The target is a Clp ATPase C-terminal domain-containing protein from bacteria, and the sequence used here may be just one domain of it.

Target sequence: MAKPADLIPEMQGRFPIRVELKDLTEDDFVRILLEPKNALTKQYTALMGTEGVKVKFEKSAVREVARVAAEVNSRTQNIGARRLHTVMERLFEEVSFEAPEMEGVSVKIDAAYVKQRLADIVKDEDLSRYIL

Starting binder, 75 residues: SEREEAAFRLFLDLIDAANRARLEVYLEALEELARSGRSRRSLRREVFRLMEERYPPVNEIFDAGYALLNALRAQ

Here is the predicted structure of the unmutated complex.
Amino acid sequence: MAKPADLIPEMQGRFPIRVELKDLTEDDFVRILLEPKNALTKQYTALMGTEGVKVKFEKSAVREVARVAAEVNSRTQNIGARRLHTVMERLFEEVSFEAPEMEGVSVKIDAAYVKQRLADIVKDEDLSRYIL
Amino acid sequence: SEREEAAFRLFLDLIDAANRARLEVYLEALEELARSGRSRRSLRREVFRLMEERYPPVNEIFDAGYALLNALRAQ
């Protein structure tokens, strides 16, 4: 299969995408963040590496991102795994904003780091709906 | 169960494909904006915004995979 779009037509005809979706769990999100060959954590690590910043996602950070994704999906609109992209993009934007002054620096991302960046957004239902 | 695990593995394959497609969009946006001569800080923020403009087709892959996972889990 050459492109992701090659999968969509067949599936769209057989599985209505807006009907009765079961929630992905925190554990499901952890697997989605770690197990694919092109997992987002690996992609962000590589991308920051090209800018001279060594990023390491601790297991606690992966769990916290997964927890946020599950919580926001439950409290706002359940958009399935796409929630991980919006949450990770927000976290990555924060890291990327700081990176130009950090060439040659190692950044450890743990649960505390994730909470510091996202807590106020996650606590506020309106903000989490518009930002995440 | 083995059936639920097999369904989740298929879902992960679709996630993998969507992640690859998203990275391609990011790299295209980065290359395009790099030609503008803008600062690395400004460039990264602008790449993020451009990705949102080009990301909707990738979202369809995620939605299809989620629908498939739910259908397989219901069996």

Everything below, structures and binding outcomes alike, comes out of a structure prediction model, and none of it has been measured.

Trial 1 makes three mutations to the starting design: Leu12 to Met and Asp16 to Ser on helix 1, and Arg45 to Lys on helix 2. The result is level with the starting design in the prediction, which stays the running best. Leu12 lies against the target's Ile32, Glu35 and Pro36, and Met keeps all three while adding Arg31. Asp16 hydrogen-bonds to Asn38 and to the backbone of Lys37 and Asn38; Ser keeps those bonds, probably because it is also small and polar. Lys45 rests on Phe97. Elsewhere, the binder's Arg9 loses its salt bridge with Glu35, and Tyr66 loses its hydrogen bond to Asn78.

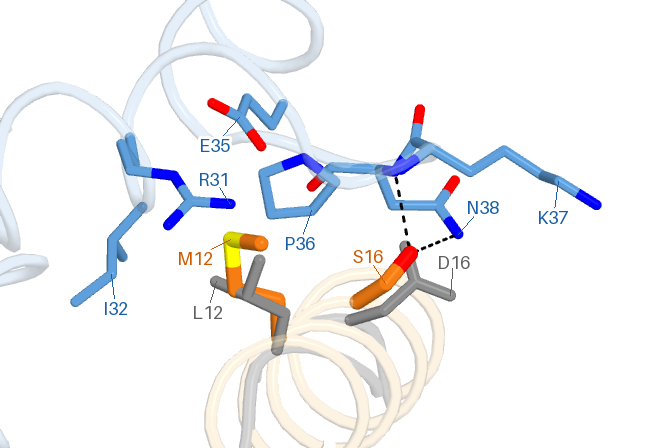
Close-up of Leu12 to Met and Asp16 to Ser, with the old side chains in gray, the new ones in orange and the target's Arg31, Ile32, Glu35, Pro36, Lys37 and Asn38 in blue. These views use one predicted model apiece and draw its polar contacts as dashes; some don't hold up in repeat predictions, and the text doesn't count them.

Trial 2 tries Leu12 to Phe on helix 1 with Arg41 to Ser and Tyr66 to Trp on helix 2. This triple mutant is a poorer predicted binder than the running best, so it is dropped. The new side chains don't lack contacts. Phe12 gains Arg31, and Trp66 spreads over the target's Ala2, Leu21, Leu24, Asn78, Ile79 and Gly80, though it gives up Tyr66's hydrogen bond to Asn78. Ser41 keeps Phe97 but loses Pro100. The neighbors pay: Arg9 loses its salt bridge with Glu35 and Phe11 its contact with Leu24. One possible reading is that the added bulk disturbs the residues around it, but three mutations can't be told apart here.

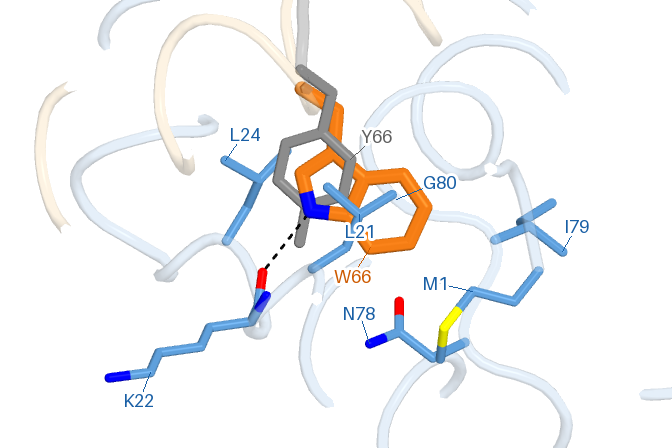
Close-up of Tyr66 to Trp, with the target's Met1, Leu21, Lys22, Leu24, Asn78, Ile79 and Gly80.

Trial 3 combines Asp16 to His and Tyr26 to Asn on helix 1 with Asn70 to Ser on helix 2. It falls far behind in the prediction, and the running best is unchanged. Before the change, Asp16 holds the Pro36 to Asn38 loop, Tyr26 rests on the target's Leu47, and Asn70 sits by Leu21 and Lys22 with a hydrogen bond to the backbone of Lys22. Afterward the model can't place the binder reliably, so there are no new contacts worth reading. A plausible contributor is the loss of Asp16's negative charge beside Lys37, but the other two mutations are equally open to blame.

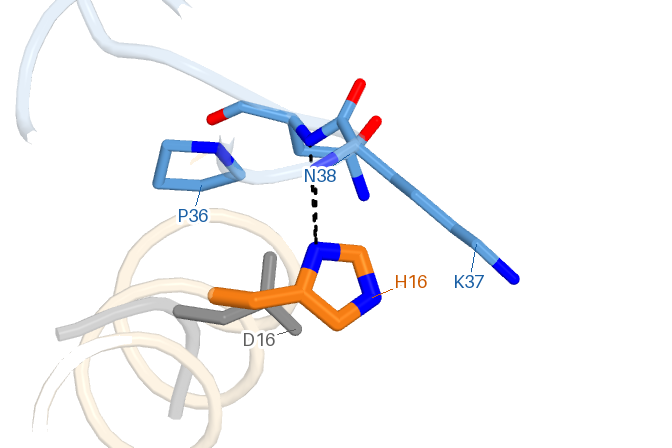
Close-up of Asp16 to His, with the target's Pro36, Lys37 and Asn38.

Trial 4 is a single mutation on helix 1, Phe8 to Leu. It is predicted to impair binding, and the running best stands. Phe8 covers the target's Asp28, Arg31 and Ile32, whereas Leu8 reaches only Arg31. The binder also settles a little differently on the target, and three contacts made by other residues go: Arg22 with His85, Arg40 with Glu51, and Arg41 with Phe97. The likely reason is size, since leucine is smaller than phenylalanine and has no flat ring to lay across this patch.

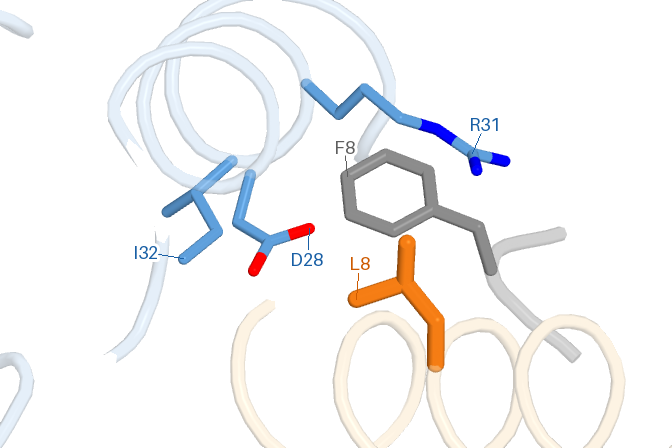
Close-up of Phe8 to Leu, with the target's Asp28, Arg31 and Ile32.

Trial 5 changes Leu30 to Lys, late in helix 1. The prediction shows no real difference, so the running best is kept. Leu30 has no lasting contact with the target. Lys30 gains two, a hydrogen bond to Thr50 and a salt bridge with Glu51. At the same time the binder's Arg40 moves off Glu51 and onto Pro100. Perhaps the new positive charge mostly takes over an acid that the binder's arginines already serve, which would leave little net gain.

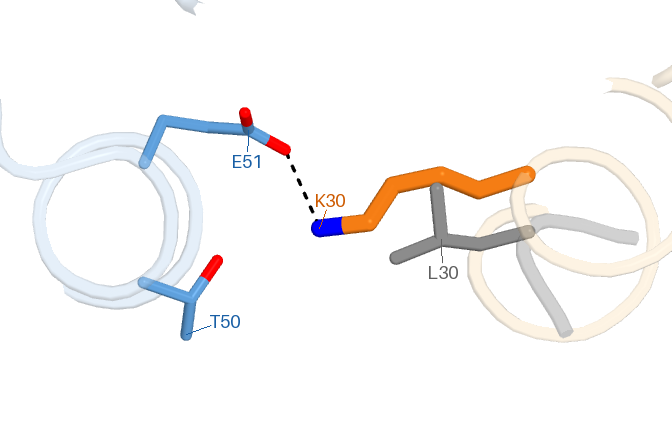
Close-up of Leu30 to Lys, with the target's Thr50 and Glu51.

Trial 6 brings Phe11 to Tyr on helix 1 together with Arg41 to His and Phe62 to Leu on helix 2. It comes out far ahead in the prediction and becomes the new running best. Phe11 touches the target's Leu24 and Ile32; Tyr11 keeps Leu24, trades Ile32 for Ala81, and hydrogen-bonds to the backbone of Ala81. His41 stays on Pro100 and hydrogen-bonds to the backbone of Phe97. Leu62 keeps the same two neighbors as Phe62, Arg82 and His85. Nearby, Ile15 reaches Ala81 and Tyr66 gains contact with Asn78 and Ile79. Tyrosine's hydroxyl, which phenylalanine lacks, may help at position 11, but the trial can't divide the gain among the three mutations.

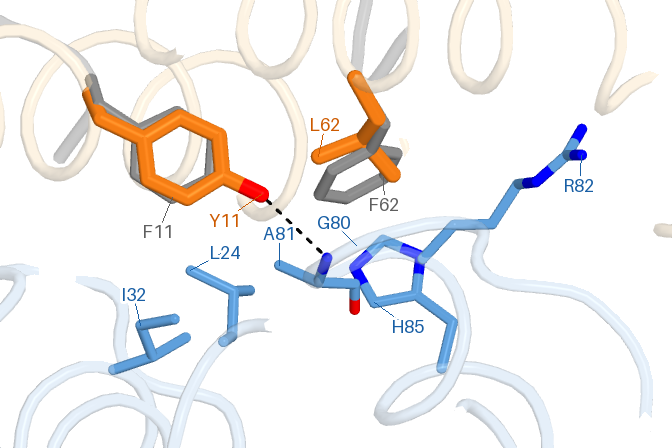
Close-up of Phe11 to Tyr and Phe62 to Leu, with the target's Leu24, Ile32, Gly80, Ala81, Arg82 and His85.

Trial 7 builds on that design with Phe8 to His and Glu24 to His on helix 1 and Val58 to Ala on helix 2. The result is a much poorer predicted binder, and the mutations are discarded. His8 still touches Asp28 and Arg31 but loses the greasy Ile32. Position 24 has no lasting target contact before or after, and Ala58 gives up only a faint touch on His85. Arg22 also loses a hydrogen bond to the target's Tyr44. Histidine is more polar than phenylalanine, which may suit Ile32 badly, though the contact changes look small for so large a drop.

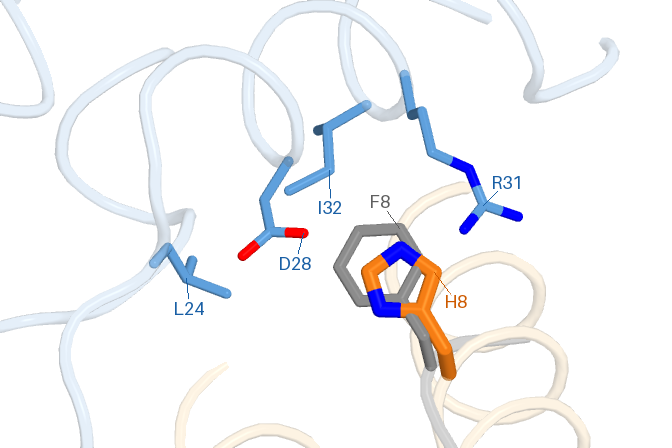
Close-up of Phe8 to His, with the target's Leu24, Asp28, Arg31 and Ile32.

Trial 8 changes Tyr66 to Gln on helix 2. It neither gains nor loses noticeably in the prediction, and the running best remains. That is surprising on contacts alone. Tyr66 touches Leu24, Asn78, Ile79 and Gly80 and hydrogen-bonds to Asn78 and the backbone of Lys22, while Gln66 keeps only Leu24. The binder shifts on the target, and Tyr11 loses Ala81. In return, Tyr26 picks up Glu89 and Arg22 regains a hydrogen bond to His85. These new contacts may offset the lost ones.

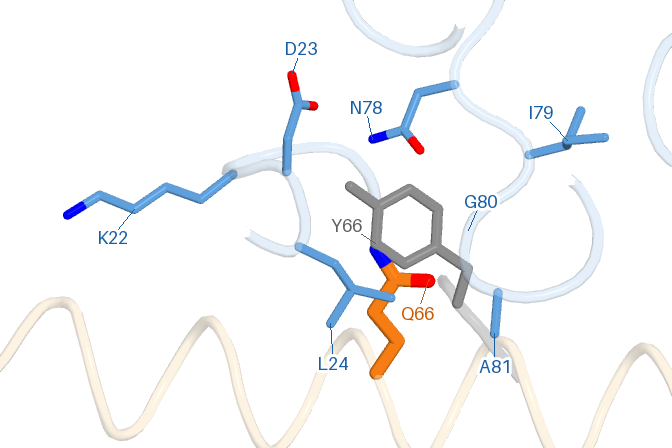
Close-up of Tyr66 to Gln, with the target's Lys22, Asp23, Leu24, Asn78, Ile79, Gly80 and Ala81.

Trial 9 changes Leu69 to Met, also on helix 2. Predicted binding holds steady, so the running best is not replaced. Both side chains only graze the target's Leu24, and no other contact changes. Leucine and methionine are both hydrophobic and of similar size, so a swap at the rim of the interface would be expected to matter little.

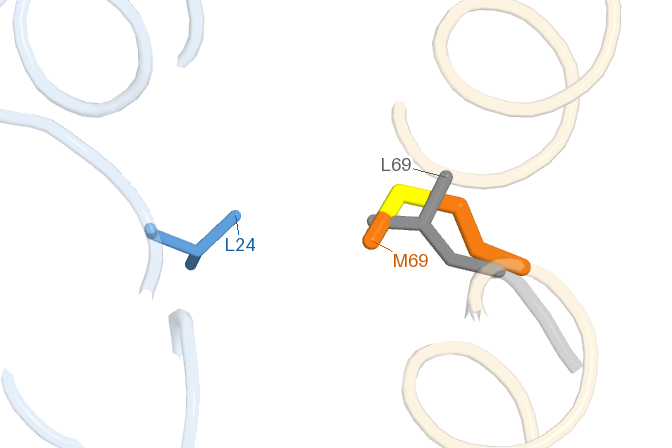
Close-up of Leu69 to Met, with the target's Leu24.

Trial 10 changes Ile15 to Tyr, in the middle of helix 1. The mutant comes out behind in the prediction and is not carried forward. Ile15 sits against the target's Ile32 and Ala81. Tyr15 keeps both and adds His85, yet Leu12 loses Pro36 and Leu62 loses His85. Tyrosine is much the larger side chain, so it may be crowding its neighbors out of their places.

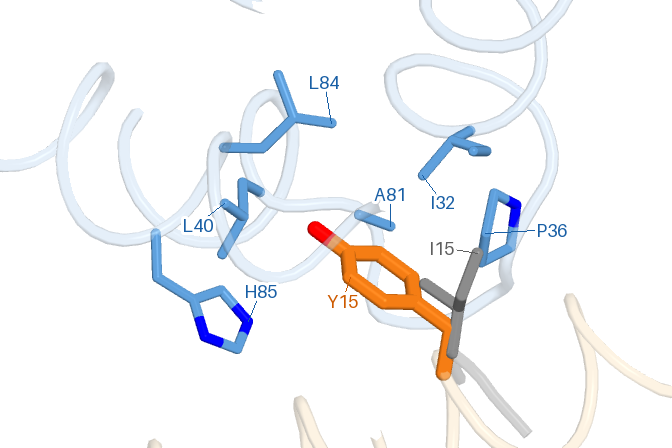
Close-up of Ile15 to Tyr, with the target's Ile32, Pro36, Leu40, Ala81, Leu84 and His85.

Trial 11 changes Asn70 to Gln, near the end of helix 2. This one is predicted to improve binding, and it becomes the running best. Asn70 lies against the target's Leu21 and hydrogen-bonds to the backbone of Lys22. Gln70 has the same amide group on a longer chain; it keeps Leu21 but loses that hydrogen bond. Farther off, Arg22 gains a hydrogen bond to Gln43, while Leu23 lets go of Gln43 and Leu47. On balance, the contacts don't explain the improvement.

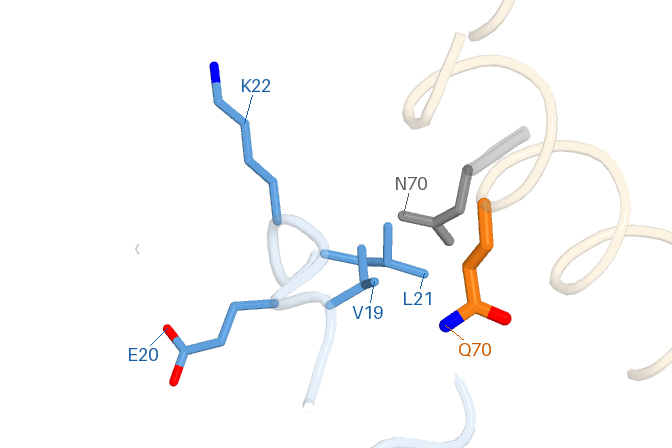
Close-up of Asn70 to Gln, with the target's Val19, Glu20, Leu21 and Lys22.

Trial 12 changes Arg22 to Tyr on helix 1. It is a poorer predicted binder, and the running best is retained. Arg22 makes a salt bridge with Glu89, hydrogen-bonds to Gln43 and lies against His85. Tyr22 keeps His85 and finds Leu40 and Tyr44 on the target, with a hydrogen bond to the latter, but it can't replace the salt bridge. The missing positive charge opposite Glu89 is the simplest explanation. The binder's Arg44 and Phe48 also lose some of their contacts around Ser96 and Pro100.

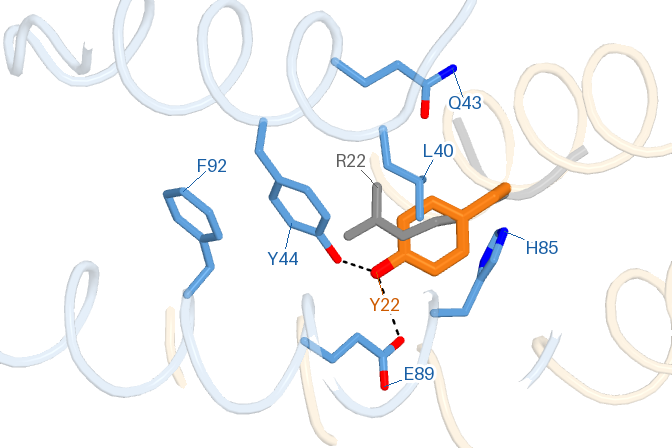
Close-up of Arg22 to Tyr, with the target's Leu40, Gln43, Tyr44, His85, Glu89 and Phe92.

Trial 13 changes Asn59 to Asp on helix 2. The prediction puts it on a par with the running best, which is kept. Both side chains lie against the target's Arg82. An acid next to an arginine sounds like an easy win, but no salt bridge appears in the model. The binder's Asp63 already pairs with Arg82, so a second acid may have little to add.

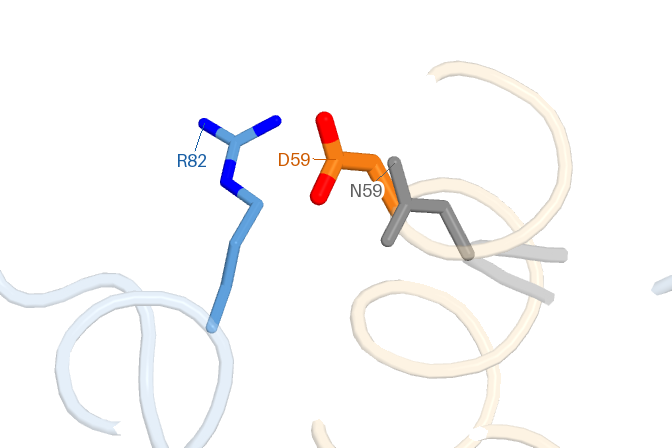
Close-up of Asn59 to Asp, with the target's Arg82.

Trial 14 changes Glu5 to Asp, near the start of helix 1. Predicted binding is essentially unchanged, and the running best stays. Glu5 forms a salt bridge with the target's Arg31; Asp5 has no lasting contact, presumably because its side chain is shorter. Leu12 now touches Arg31 instead. This salt bridge, at the edge of the interface, seems to carry little weight in the prediction.

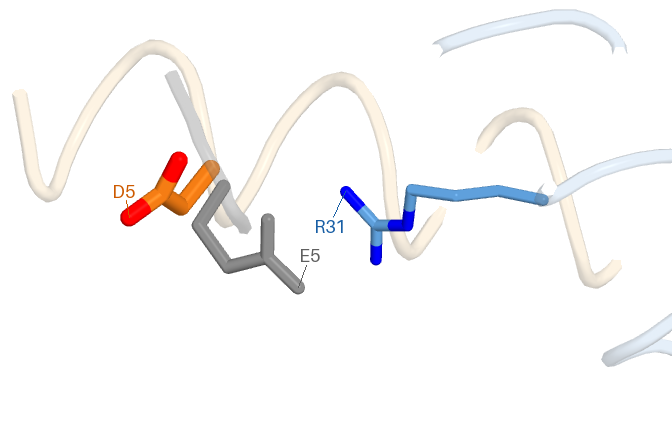
Close-up of Glu5 to Asp, with the target's Arg31.

Trial 15 combines Leu14 to Asp on helix 1 with Tyr66 to Phe and Ala74 to Asn on helix 2. It is predicted to impair binding, so the running best holds. Phe66 still covers Leu24, Asn78, Ile79 and Gly80, but without the hydroxyl it loses the hydrogen bond to Asn78. Position 14 has no lasting target contact either way, and position 74 swaps a light touch on Leu21 for light touches on Val19 and Lys22. The contacts don't single out a cause: Gln66 lost more than this in an earlier background without a penalty.

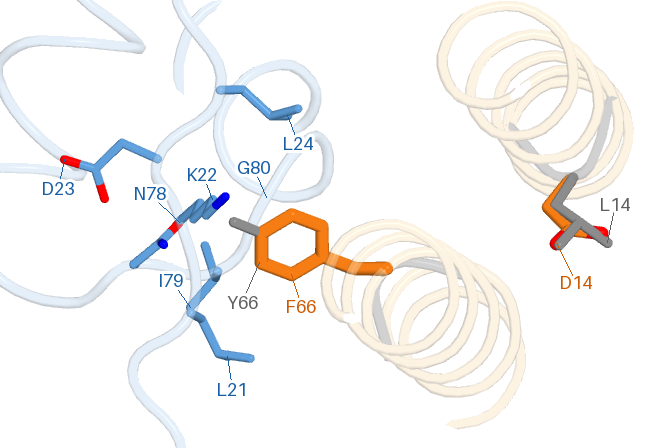
Close-up of Tyr66 to Phe and Leu14 to Asp, with the target's Leu21, Lys22, Asp23, Leu24, Asn78, Ile79 and Gly80.

Trial 16 puts Arg22 to Tyr and Leu23 to Phe on helix 1 alongside Arg73 to Tyr on helix 2. The combination comes out behind in the prediction and is set aside. Tyr22 stays by His85 and hydrogen-bonds to Glu89, but the salt bridge is gone. Phe23 does gain ground, covering the target's Gln43, Tyr44 and Leu47. Tyr73 rests on Lys22, whereas Arg73 had a salt bridge with Asp28 and a hydrogen bond to the backbone of Lys22. Losing two charge pairs at once probably outweighs the extra aromatic contact.

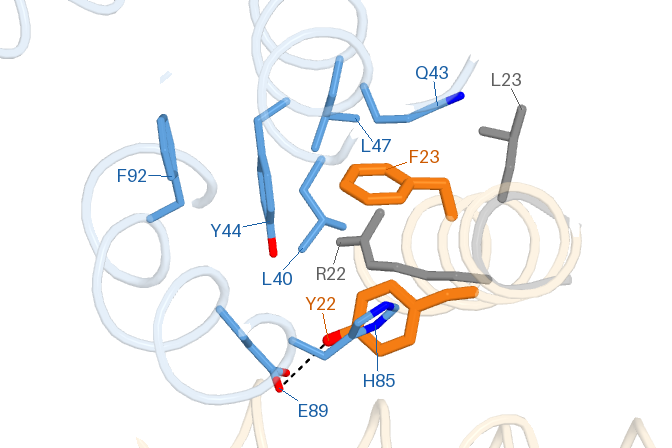
Close-up of Arg22 to Tyr and Leu23 to Phe, with the target's Leu40, Gln43, Tyr44, Leu47, His85, Glu89 and Phe92.

Trial 17 takes Asp16 to Gly on helix 1 with Arg44 to Tyr and Phe48 to Lys on helix 2. The triple mutant is a poorer predicted binder, and the running best is untouched. Gly16 has no side chain to hold the Lys37 and Asn38 loop, so those hydrogen bonds vanish. Tyr44 touches Leu47, Phe92, Glu93 and Ser96 but drops Arg44's salt bridge with Glu51. Lys48, despite its charge, only brushes Glu89. The loss of polar and charged partners is a reasonable suspect, with no way to say which mutation costs most.

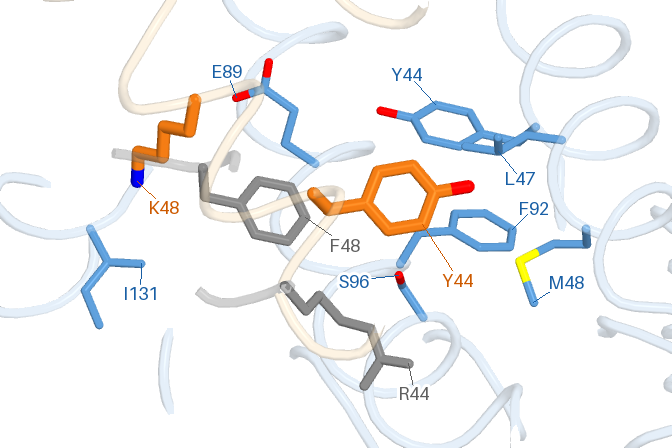
Close-up of Arg44 to Tyr and Phe48 to Lys, the old binder laid onto the new pose, with the target's Tyr44, Leu47, Met48, Glu89, Phe92, Ser96 and Ile131.

Trial 18 joins Arg20 to Lys on helix 1 with Phe48 to Leu and Arg73 to Leu on helix 2. It is predicted to bind less well, and the running best goes on unchanged. Lys20 has a weaker hold on Asn38 than Arg20. Leu48 loses Ser96 and only skims Glu89. Leu73 has no lasting contact, so the salt bridge with Asp28 and the hydrogen bond to the backbone of Lys22 both go. An uncharged side chain can't pair with Asp28, which may be part of the cost.

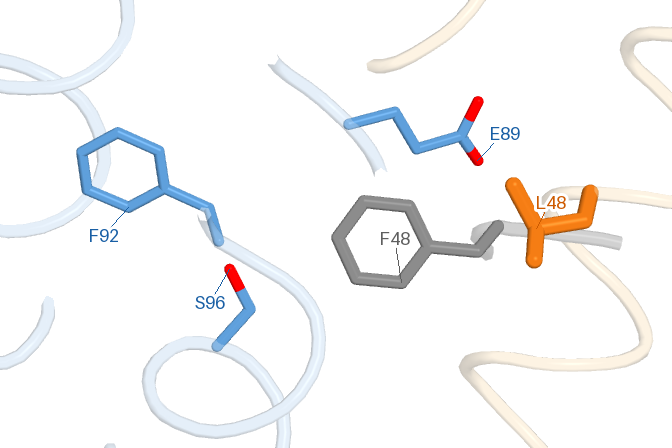
Close-up of Phe48 to Leu, with the target's Glu89, Phe92 and Ser96.

Trial 19 changes Phe48 to Tyr on helix 2. The two designs are too close to separate in the prediction, so the running best is not displaced. Phe48 lies against Glu89 and Ser96. Tyr48 keeps Ser96, adds a hydrogen bond to it, and leaves Glu89; Tyr55 also loses some contact with His85. Tyrosine keeps the aromatic ring, and the new hydrogen bond may roughly balance what is lost.

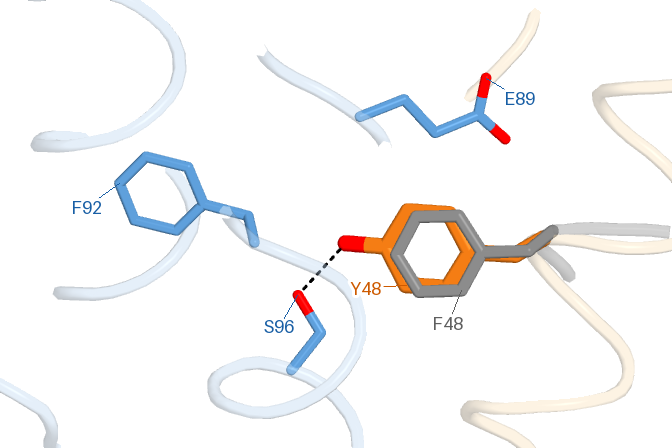
Close-up of Phe48 to Tyr, with the target's Glu89, Phe92 and Ser96.

The overall best is therefore the design from trial 11, which carries Phe11 to Tyr, Arg41 to His, Phe62 to Leu and Asn70 to Gln. It is predicted to bind far better than the starting design.

Final design: SEREEAAFRLYLDLIDAANRARLEVYLEALEELARSGRSRHSLRREVFRLMEERYPPVNEILDAGYALLQALRAQ

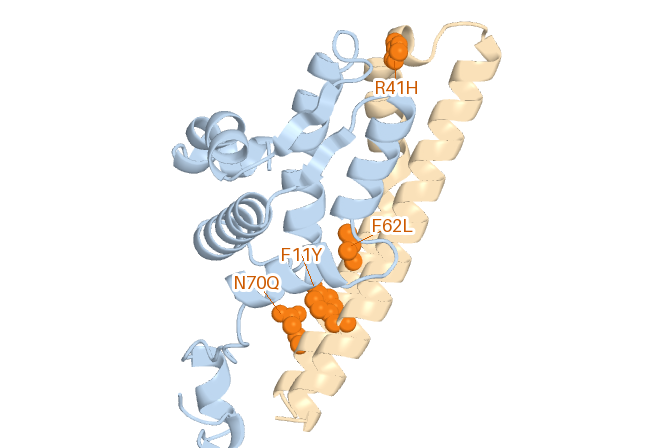
The whole final complex, target in pale blue and binder in pale orange, with the side chains that differ from the start as orange spheres.

As for what this target wants from a binder, the predictions favor a mostly hydrophobic strip on helix 1 flanked by well-placed charges. The firmest lessons come from mutations tested alone. Position 8 favors Phe against Asp28, Arg31 and Ile32: Leu is worse, and His does badly in company. Position 15 favors Ile over the bulkier Tyr. Position 22 favors Arg, which pairs with Glu89; Tyr falls behind both alone and in combination. Position 70 favors Gln over Asn, for reasons the contacts don't show.

Other lessons are softer because mutations came together. Position 16 seems to want a small polar side chain for the Lys37 and Asn38 loop: Asp works, Ser is tolerated, and His and Gly appear only in losing sets. Position 48 seems to want an aromatic ring, with Phe and Tyr equivalent and Leu and Lys both in losing sets. Arg44 and Arg73, facing Glu51 and Asp28, look worth keeping. Tyr11, His41 and Leu62 arrived as a set with a large predicted gain, so it is safest to keep them as a set. Tyr66 is a sound default, but Gln matches it in one background, so it isn't clearly essential.

Positions 5, 30, 59 and 69 tolerated the single changes tried and offer room for other needs. What to avoid is trading a charge pair for aromatic surface, or adding bulk in the middle of helix 1 merely to gain contacts: several variants here touch more of the target and are still predicted to bind less well.